# A nanobody against an ArsR-family regulator

A helical cysteine, flanked in sequence by two more, marks this site on an ArsR-family transcriptional regulator from Arcobacteraceae. The binder is a nanobody (VHH), numbered sequentially along its chain rather than by an antibody scheme.

Target sequence: MVKKAKKDISKNKKNIDYQSKVFALLGSEVRFRIVYLLLNNKELCVCDFCDILEMNQSPISQHLRKLKDAGILENKREKLAIFYFIPYSMREILQLLINSKAKE

Starting nanobody: QVQLVESGGGLVQAGGSLRLSCAASGFSSGFSALYWYRQAPGKEREWVAAIDGVTGITEYADSVKGRFTISRDNAKNTVYLQMNSLKPEDTAVYYCYVKRMREYWGQGTQVTVSA

Folding the sequences together gives this model.
Amino acid sequence: MVKKAKKDISKNKKNIDYQSKVFALLGSEVRFRIVYLLLNNKELCVCDFCDILEMNQSPISQHLRKLKDAGILENKREKLAIFYFIPYSMREILQLLINSKAKE
Amino acid sequence: QVQLVESGGGLVQAGGSLRLSCAASGFSSGFSALYWYRQAPGKEREWVAAIDGVTGITEYADSVKGRFTISRDNAKNTVYLQMNSLKPEDTAVYYCYVKRMREYWGQGTQVTVSA
Repeated sequence: MVKKAKKDISKNKKNIDYQSKVFALLGSEVRFRIVYLLLNNKELCVCDFCDILEMNQSPISQHLRKLKDAGILENKREKLAIFYFIPYSMREILQLLINSKAKE
Repeated sequence: QVQLVESGGGLVQAGGSLRLSCAASGFSSGFSALYWYRQAPGKEREWVAAIDGVTGITEYADSVKGRFTISRDNAKNTVYLQMNSLKPEDTAVYYCYVKRMREYWGQGTQVTVSA
């Protein structure tokens, strides 16, 4: 029983560590709200987050960087503007974790 | 309410100069980037220049590089397009544009460059 459980953790370590990181990052109220907003809006820039969350650009940018480094968000450049979005590969799991859809 | 209002258009001879203004209001934390587009009759709207509202970094379409300068007055929340060495092919309606959660367009200002 203990021996099998040790093997199960070791075999799945990469996925377990990544999932643990995702939950830890989403444990922040600010980062949770960022992901929530991007589930409901195709793409947003830093100024949008600042307006909606009533926060300054520097803390918002730090949160966005953490989410991007973990692969939860990506960004794209349209000329000078940088827009953040949830990549297709992450959208289904994040939608399951976060009930953000409004009734239609 | 978000509003973009262009001004400064007019008629000018080739080789002349105009300065366009875009007064932006209703953005509580400002805007990340403001763009100038133009549209000649019967043609598609095309991008001309952009300025980042925070860093001040600018970009220009190849057709206007060296002739046009985009700038911002943060105190007035206004963006300017200085157009020098104007050519007849610069004749168009010029629009300012901001993309946030929604797209915002000004009403446009006419620039006419006579030969």

All structures and binding outcomes here are computed rather than measured, so they may not hold in an experiment. Each candidate is built on the best design so far and compared with it.

## The three binding loops

The first candidate, S32L in CDR1, scores below the starting design. Neither has a reliable modelled position on the target, so contacts cannot explain the difference.

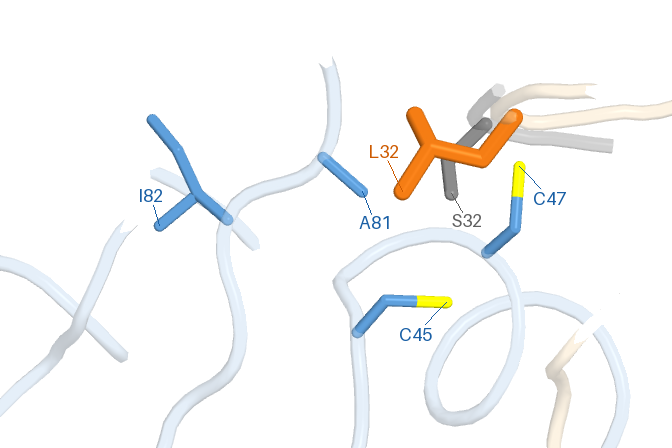
Binder S32L near target C45, C47, A81 and I82, with the old side chain gray, the new one orange and target residues blue. Only one of the repeated predictions is pictured each time, with dashes for its possible hydrogen bonds; the description keeps to bonds found in a majority of the models.

R100W in CDR3 is predicted to be damaging. It trades a positive charge for a bulky aromatic ring, but the placement remains too uncertain to say which matters.

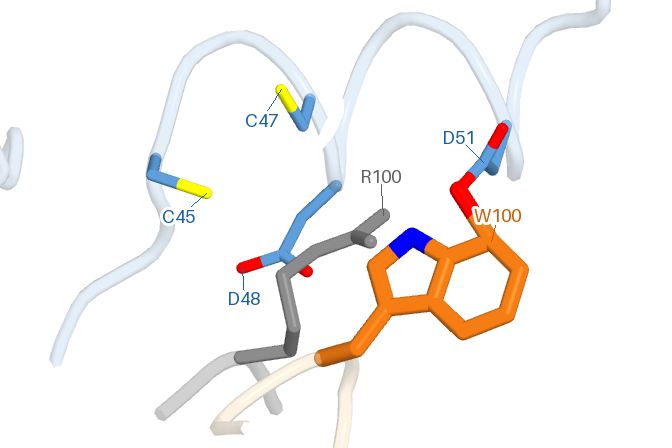
Binder R100W with target C45, C47, D48 and D51.

With S28K in CDR1 and V54K in CDR2, predicted binding is improved, and both lysines are carried forward. The nanobody now has a well-defined position: K54 rests against target Q57, while K28 grazes target D51 and E54. Positive charge plausibly suits this acidic patch, although neither substitution is tested alone.

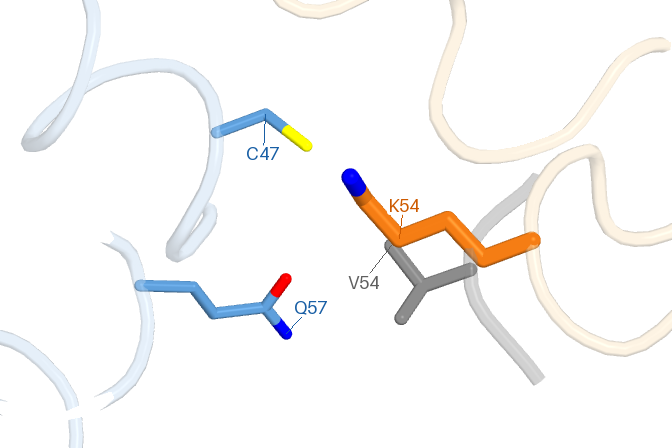
Binder V54K with target C47 and Q57.

M101I in CDR3 gives weaker predicted binding. Both side chains lie against target L44, and the backbone hydrogen bond to target D48 survives, but isoleucine meets target N41 in place of I52. The longer, unbranched methionine may be better at spanning the hydrophobic pair L44 and I52.

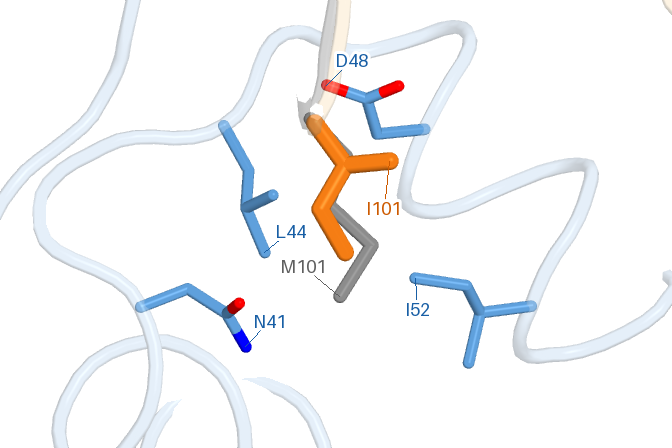
Binder M101I with target N41, L44, D48 and I52.

Combining S29Y and Y35A in CDR1 with E59Q in CDR2 reduces predicted binding. Beforehand, S29 hydrogen-bonds to target D51, Y35 bonds to the backbone of target E78 and leans on K79, and E59 lies against target L80. Afterwards the nanobody cannot be placed reliably, and any of the three substitutions could be responsible.

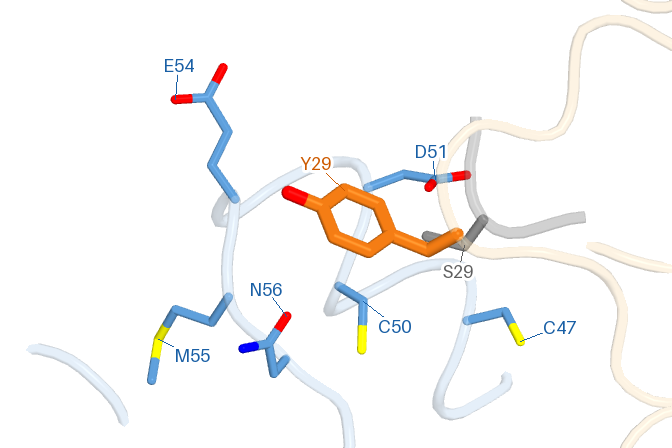
Binder S29Y with target C47, C50, D51 and E54 to N56.

## CDR1 and CDR2 beside target C47 and L80

D52A in CDR2 is predicted to be advantageous and joins the best design so far. Either residue sits against target L80, and a methyl group probably suits that leucine better than a carboxylate, which is costly to shield from water. CDR1 also settles closer, with S29 meeting target C47 and S32 meeting target C45 and A81.

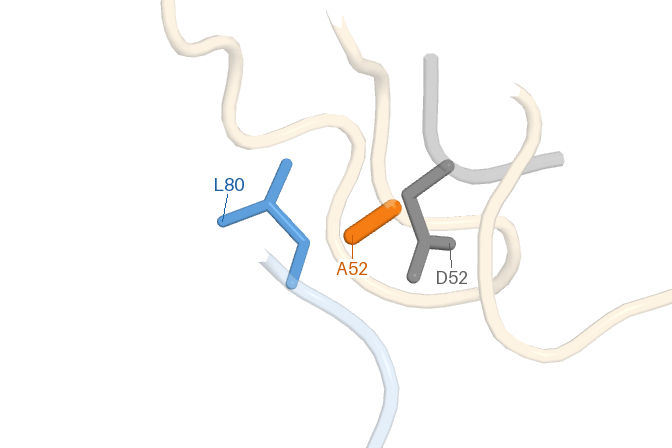
Binder D52A with target L80.

A candidate carrying F31Y and S32P in CDR1, plus M101I, scores far below the best design so far. It loses its defined placement. In the parent, F31 grazes target C47, S32 contacts target C45 and A81 and bonds to the I82 backbone, and M101 covers target L44, D48 and I52. This candidate alone cannot show which disturbance matters most.

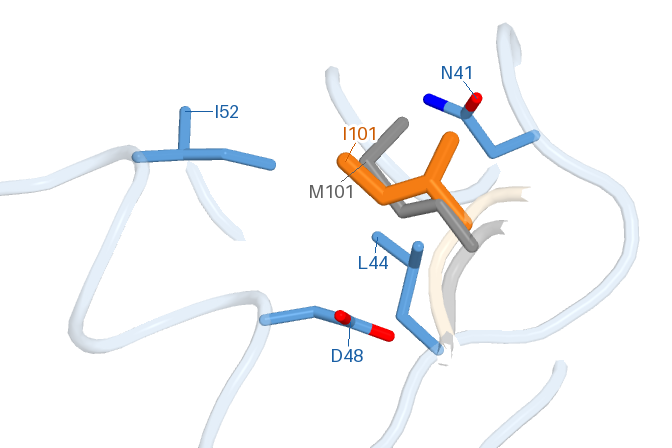
Binder M101I with target N41, L44, D48 and I52.

On its own, F31Y makes predicted binding much weaker. Either ring only brushes target C47, but nearby S29 loses its contact with that cysteine and its hydrogen bonds to target D51. In this background the added hydroxyl seems to shift CDR1, and a new contact between binder K99 and target E43 does not compensate.

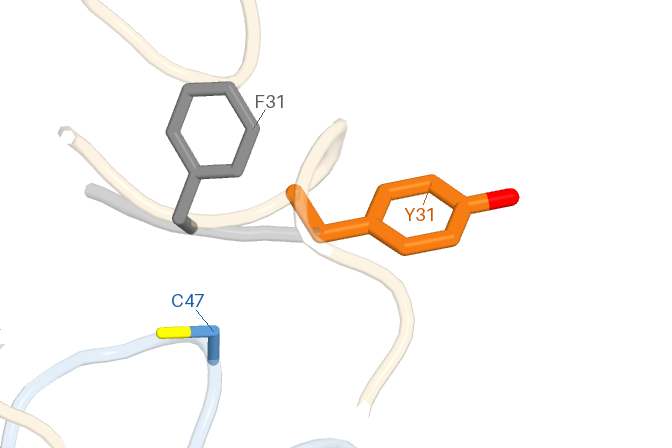
Binder F31Y with target C47.

The modelled interface deteriorates with K28T in CDR1 plus G53R and K54A in CDR2. Position 28 still skims target D51, R53 finds no lasting partner, and A54 gives up a light contact with target Q57. Binder S32 also lets go of target C45, A81 and I82. Removing the lysines may contribute, but their effect is not isolated.

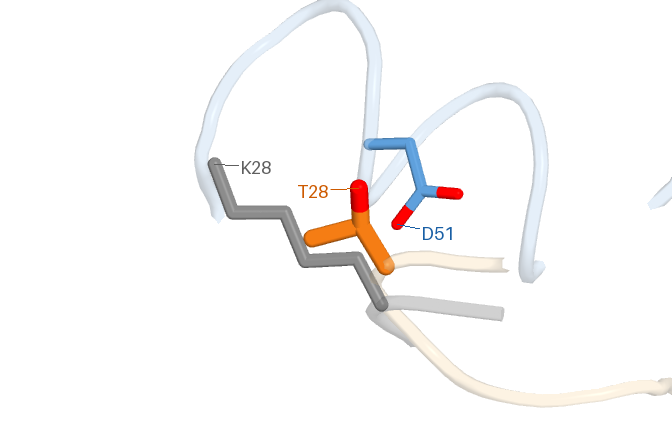
Binder K28T with target D51.

Pairing F31Y with M101I is predicted to be damaging, though less so than F31Y alone. Y31 brushes target C47 and Q57, and S29 again loses its hold on target C47 and D51. I101 keeps target L44 and D48 but misses I52. These contacts do not explain why the penalty is smaller.

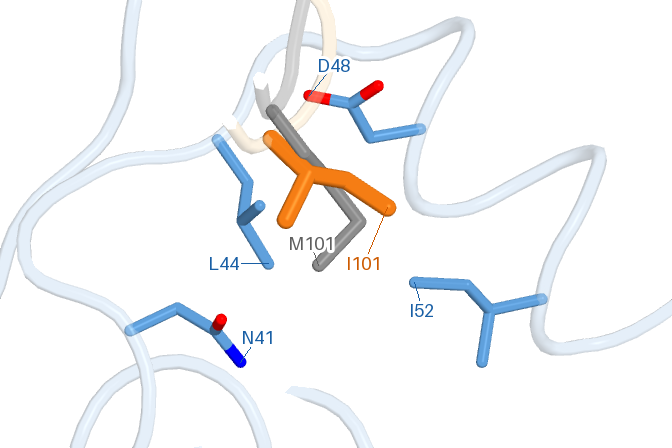
Binder M101I with target N41, L44, D48 and I52.

When F31Y comes with G53R and I57D in CDR2, predicted binding is stronger, and all three are carried forward. Y31 still only grazes target C47, R53 has no steady partner, and D57 skims target L80 as the isoleucine does. Binder Y35 gains a hydrogen bond to the backbone of target K79, while S32 loses target C45 and A50 loses target L80. This time S29 keeps its bonds. The CDR2 substitutions may help accommodate the tyrosine, but their direct contacts do not show how.

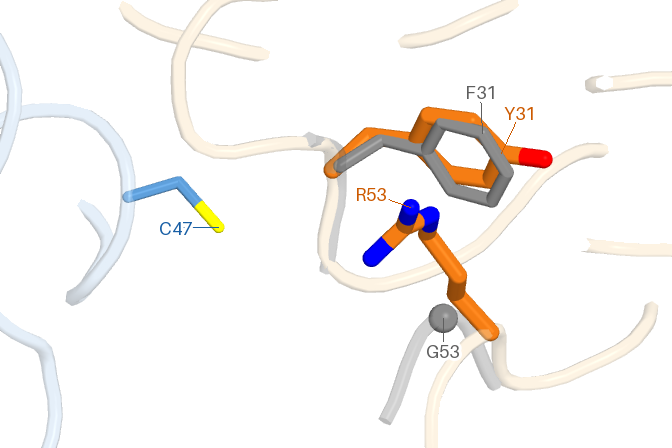
Binder F31Y and G53R with target C47.

## The acidic helix and the loop around target L80

R100K is predicted to be tolerated, with no clear change, so the arginine stays. Arginine forms salt bridges with target D48 and D51 and a hydrogen bond to the C47 backbone. Of these, lysine keeps only the D51 bridge, but it still lies along target C47 and D48 and adds C45. A long, positively charged side chain appears to be the main requirement.

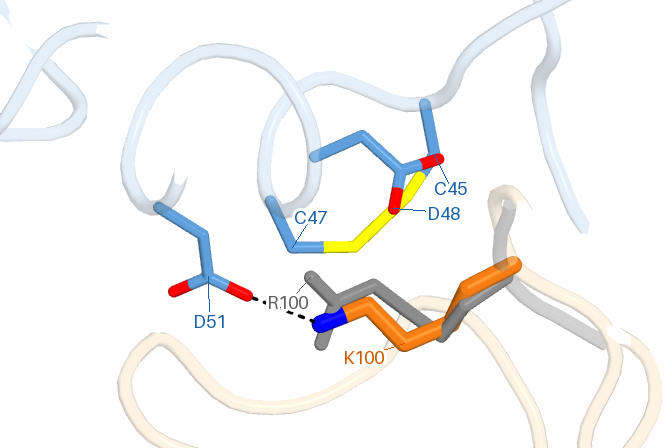
Binder R100K with target C45, C47, D48 and D51.

G30R in CDR1, together with D57M and T58S in CDR2, scores below the best design so far. Where glycine only grazes target C47, R30 contacts target C47 and C50, forms a salt bridge with D51 and bonds to the M55 backbone. Binder M57 and A50 settle on target L80, S58 stays peripheral, and K99 reaches target E43. However, S29 loses target C47 and its backbone bond to D51, and S32 loses target A81. The new contacts may be worth less than those they displace.

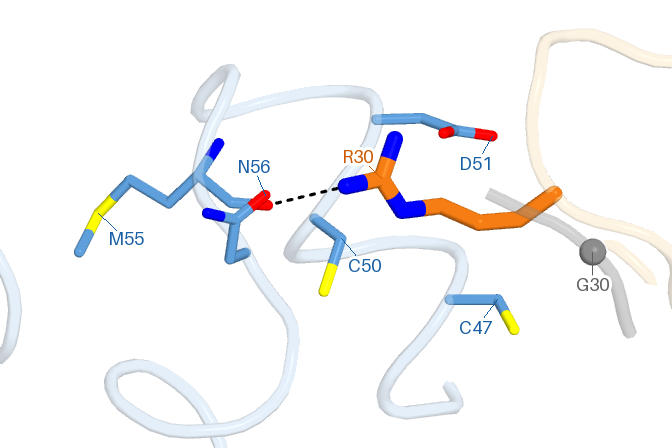
Binder G30R with target C47, C50, D51, M55 and N56.

Y31K with E59G sharply reduces predicted binding. Position 31 remains marginal at target C47, while glycine at 59 removes the side chain lying against target L80. Although binder A50 gains that leucine, S29 loses target C47 and S32 loses target A81 and I82. The missing ring could unsettle CDR1, the missing glutamate could loosen CDR2, or both.

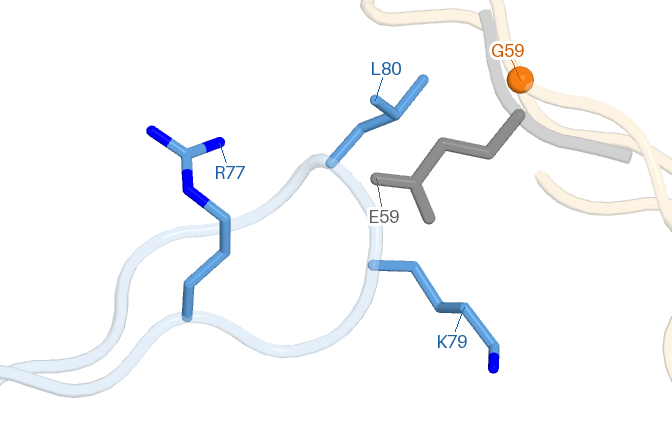
Binder E59G with target R77, K79 and L80.

## The target cysteines and Q57

With S32P alone, the modelled interface improves, and the proline is kept. Serine's hydrogen bond to the backbone of target I82 goes, but the ring fits against target C45 as well as A81, and binder R100 also reaches C45. Proline probably suits this small nonpolar surface and may stiffen CDR1. Its earlier appearance in a much lower-scoring candidate involves other substitutions and a different CDR2.

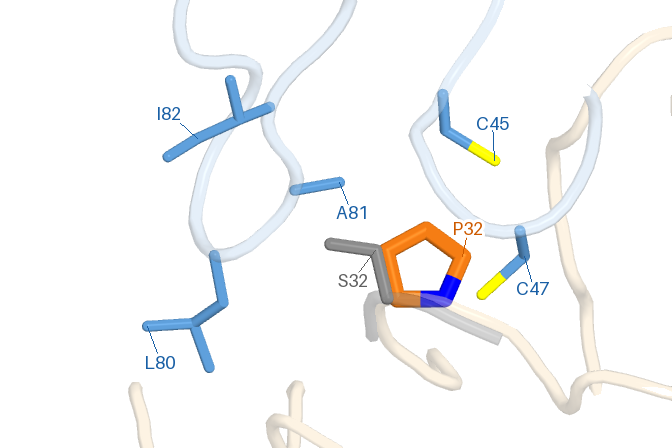
Binder S32P with target C45, C47, L80, A81 and I82.

K54T leaves predicted binding essentially unchanged, and the lysine remains. By now K54 only brushes target Q57, so threonine's lack of a steady contact seems to cost little.

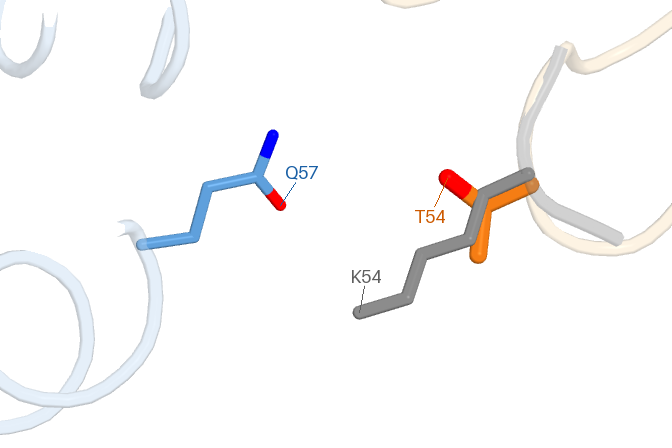
Binder K54T with target Q57.

S29R and G30Y together give weaker predicted binding. Y30 rests on target C47 and hydrogen-bonds to Q57, while binder K28 and K54 engage target D51 and Q57 more closely. R29 touches target D51 but lacks serine's hydrogen bonds and its C47 contact, and binder R100 loses target C45. The result again suggests that the small serine is hard to replace, though the tyrosine may share the blame.

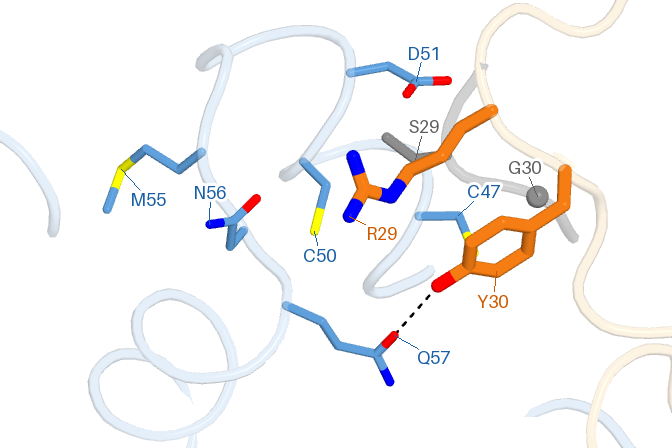
Binder S29R and G30Y with target C47, C50, D51 and M55 to Q57.

P32S combined with K54Y is predicted to be damaging. Y54 skims target Q57 much as lysine does. The restored serine only grazes target C47 and A81, without regaining its bond to I82, and both it and R100 lose target C45. The contacts point to the loss of proline as the likelier cause.

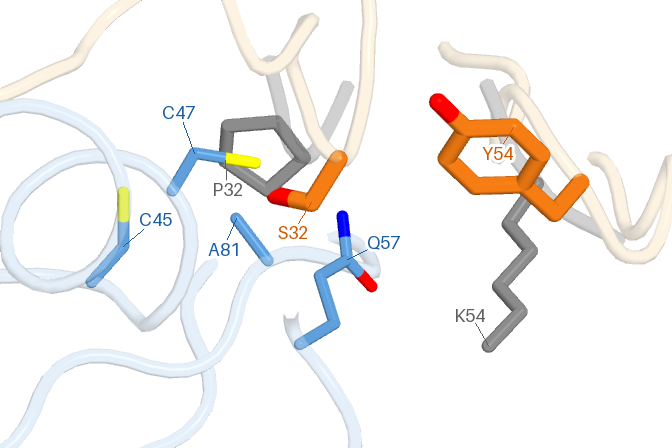
Binder P32S and K54Y with target C45, C47, Q57 and A81.

## The whole interface

The best design overall carries S28K, F31Y, S32P, D52A, G53R, V54K and I57D. It scores far above the start and has a confidently modelled interface.

Final nanobody: QVQLVESGGGLVQAGGSLRLSCAASGFKSGYPALYWYRQAPGKEREWVAAIARKTGDTEYADSVKGRFTISRDNAKNTVYLQMNSLKPEDTAVYYCYVKRMREYWGQGTQVTVSA

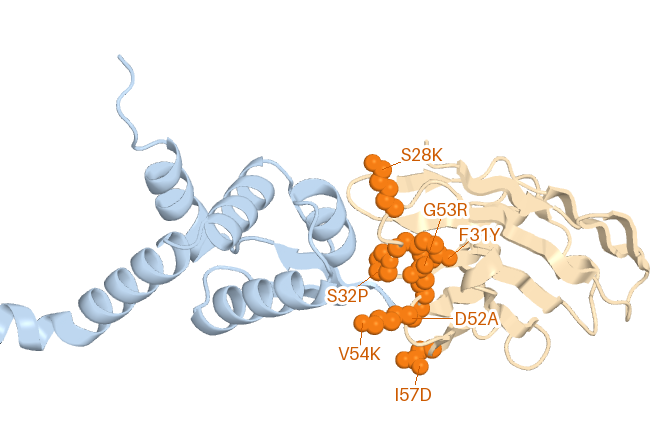
The final complex, with the target pale blue, the binder pale orange and side chains that differ from the start as orange spheres.

At the target's acidic helix, the predictions favor a small hydrogen-bonding serine at binder position 29, facing D51, and a long cation at 100, either arginine or lysine. Flexible M101 covers target L44 and I52, while compact P32 fits target C45 and A81 in the final background.

Around target L80, they favor small nonpolar residues, as with binder A33 and especially A52. Binder Y35 and framework W47 lie against target K79. Charges complete the surface: binder E59 pairs with target R77, and K99 pairs with target E43 and E78 while resting on F83. Within this group, only position 52 is tested by itself.

The predictions argue against aspartate at 52, isoleucine at 101, and bulky CDR1 substitutions that gain contacts at the expense of the bonds between S29 and target D51. Tyrosine at 31 is favored only in company with R53 and D57, so those three are best kept together.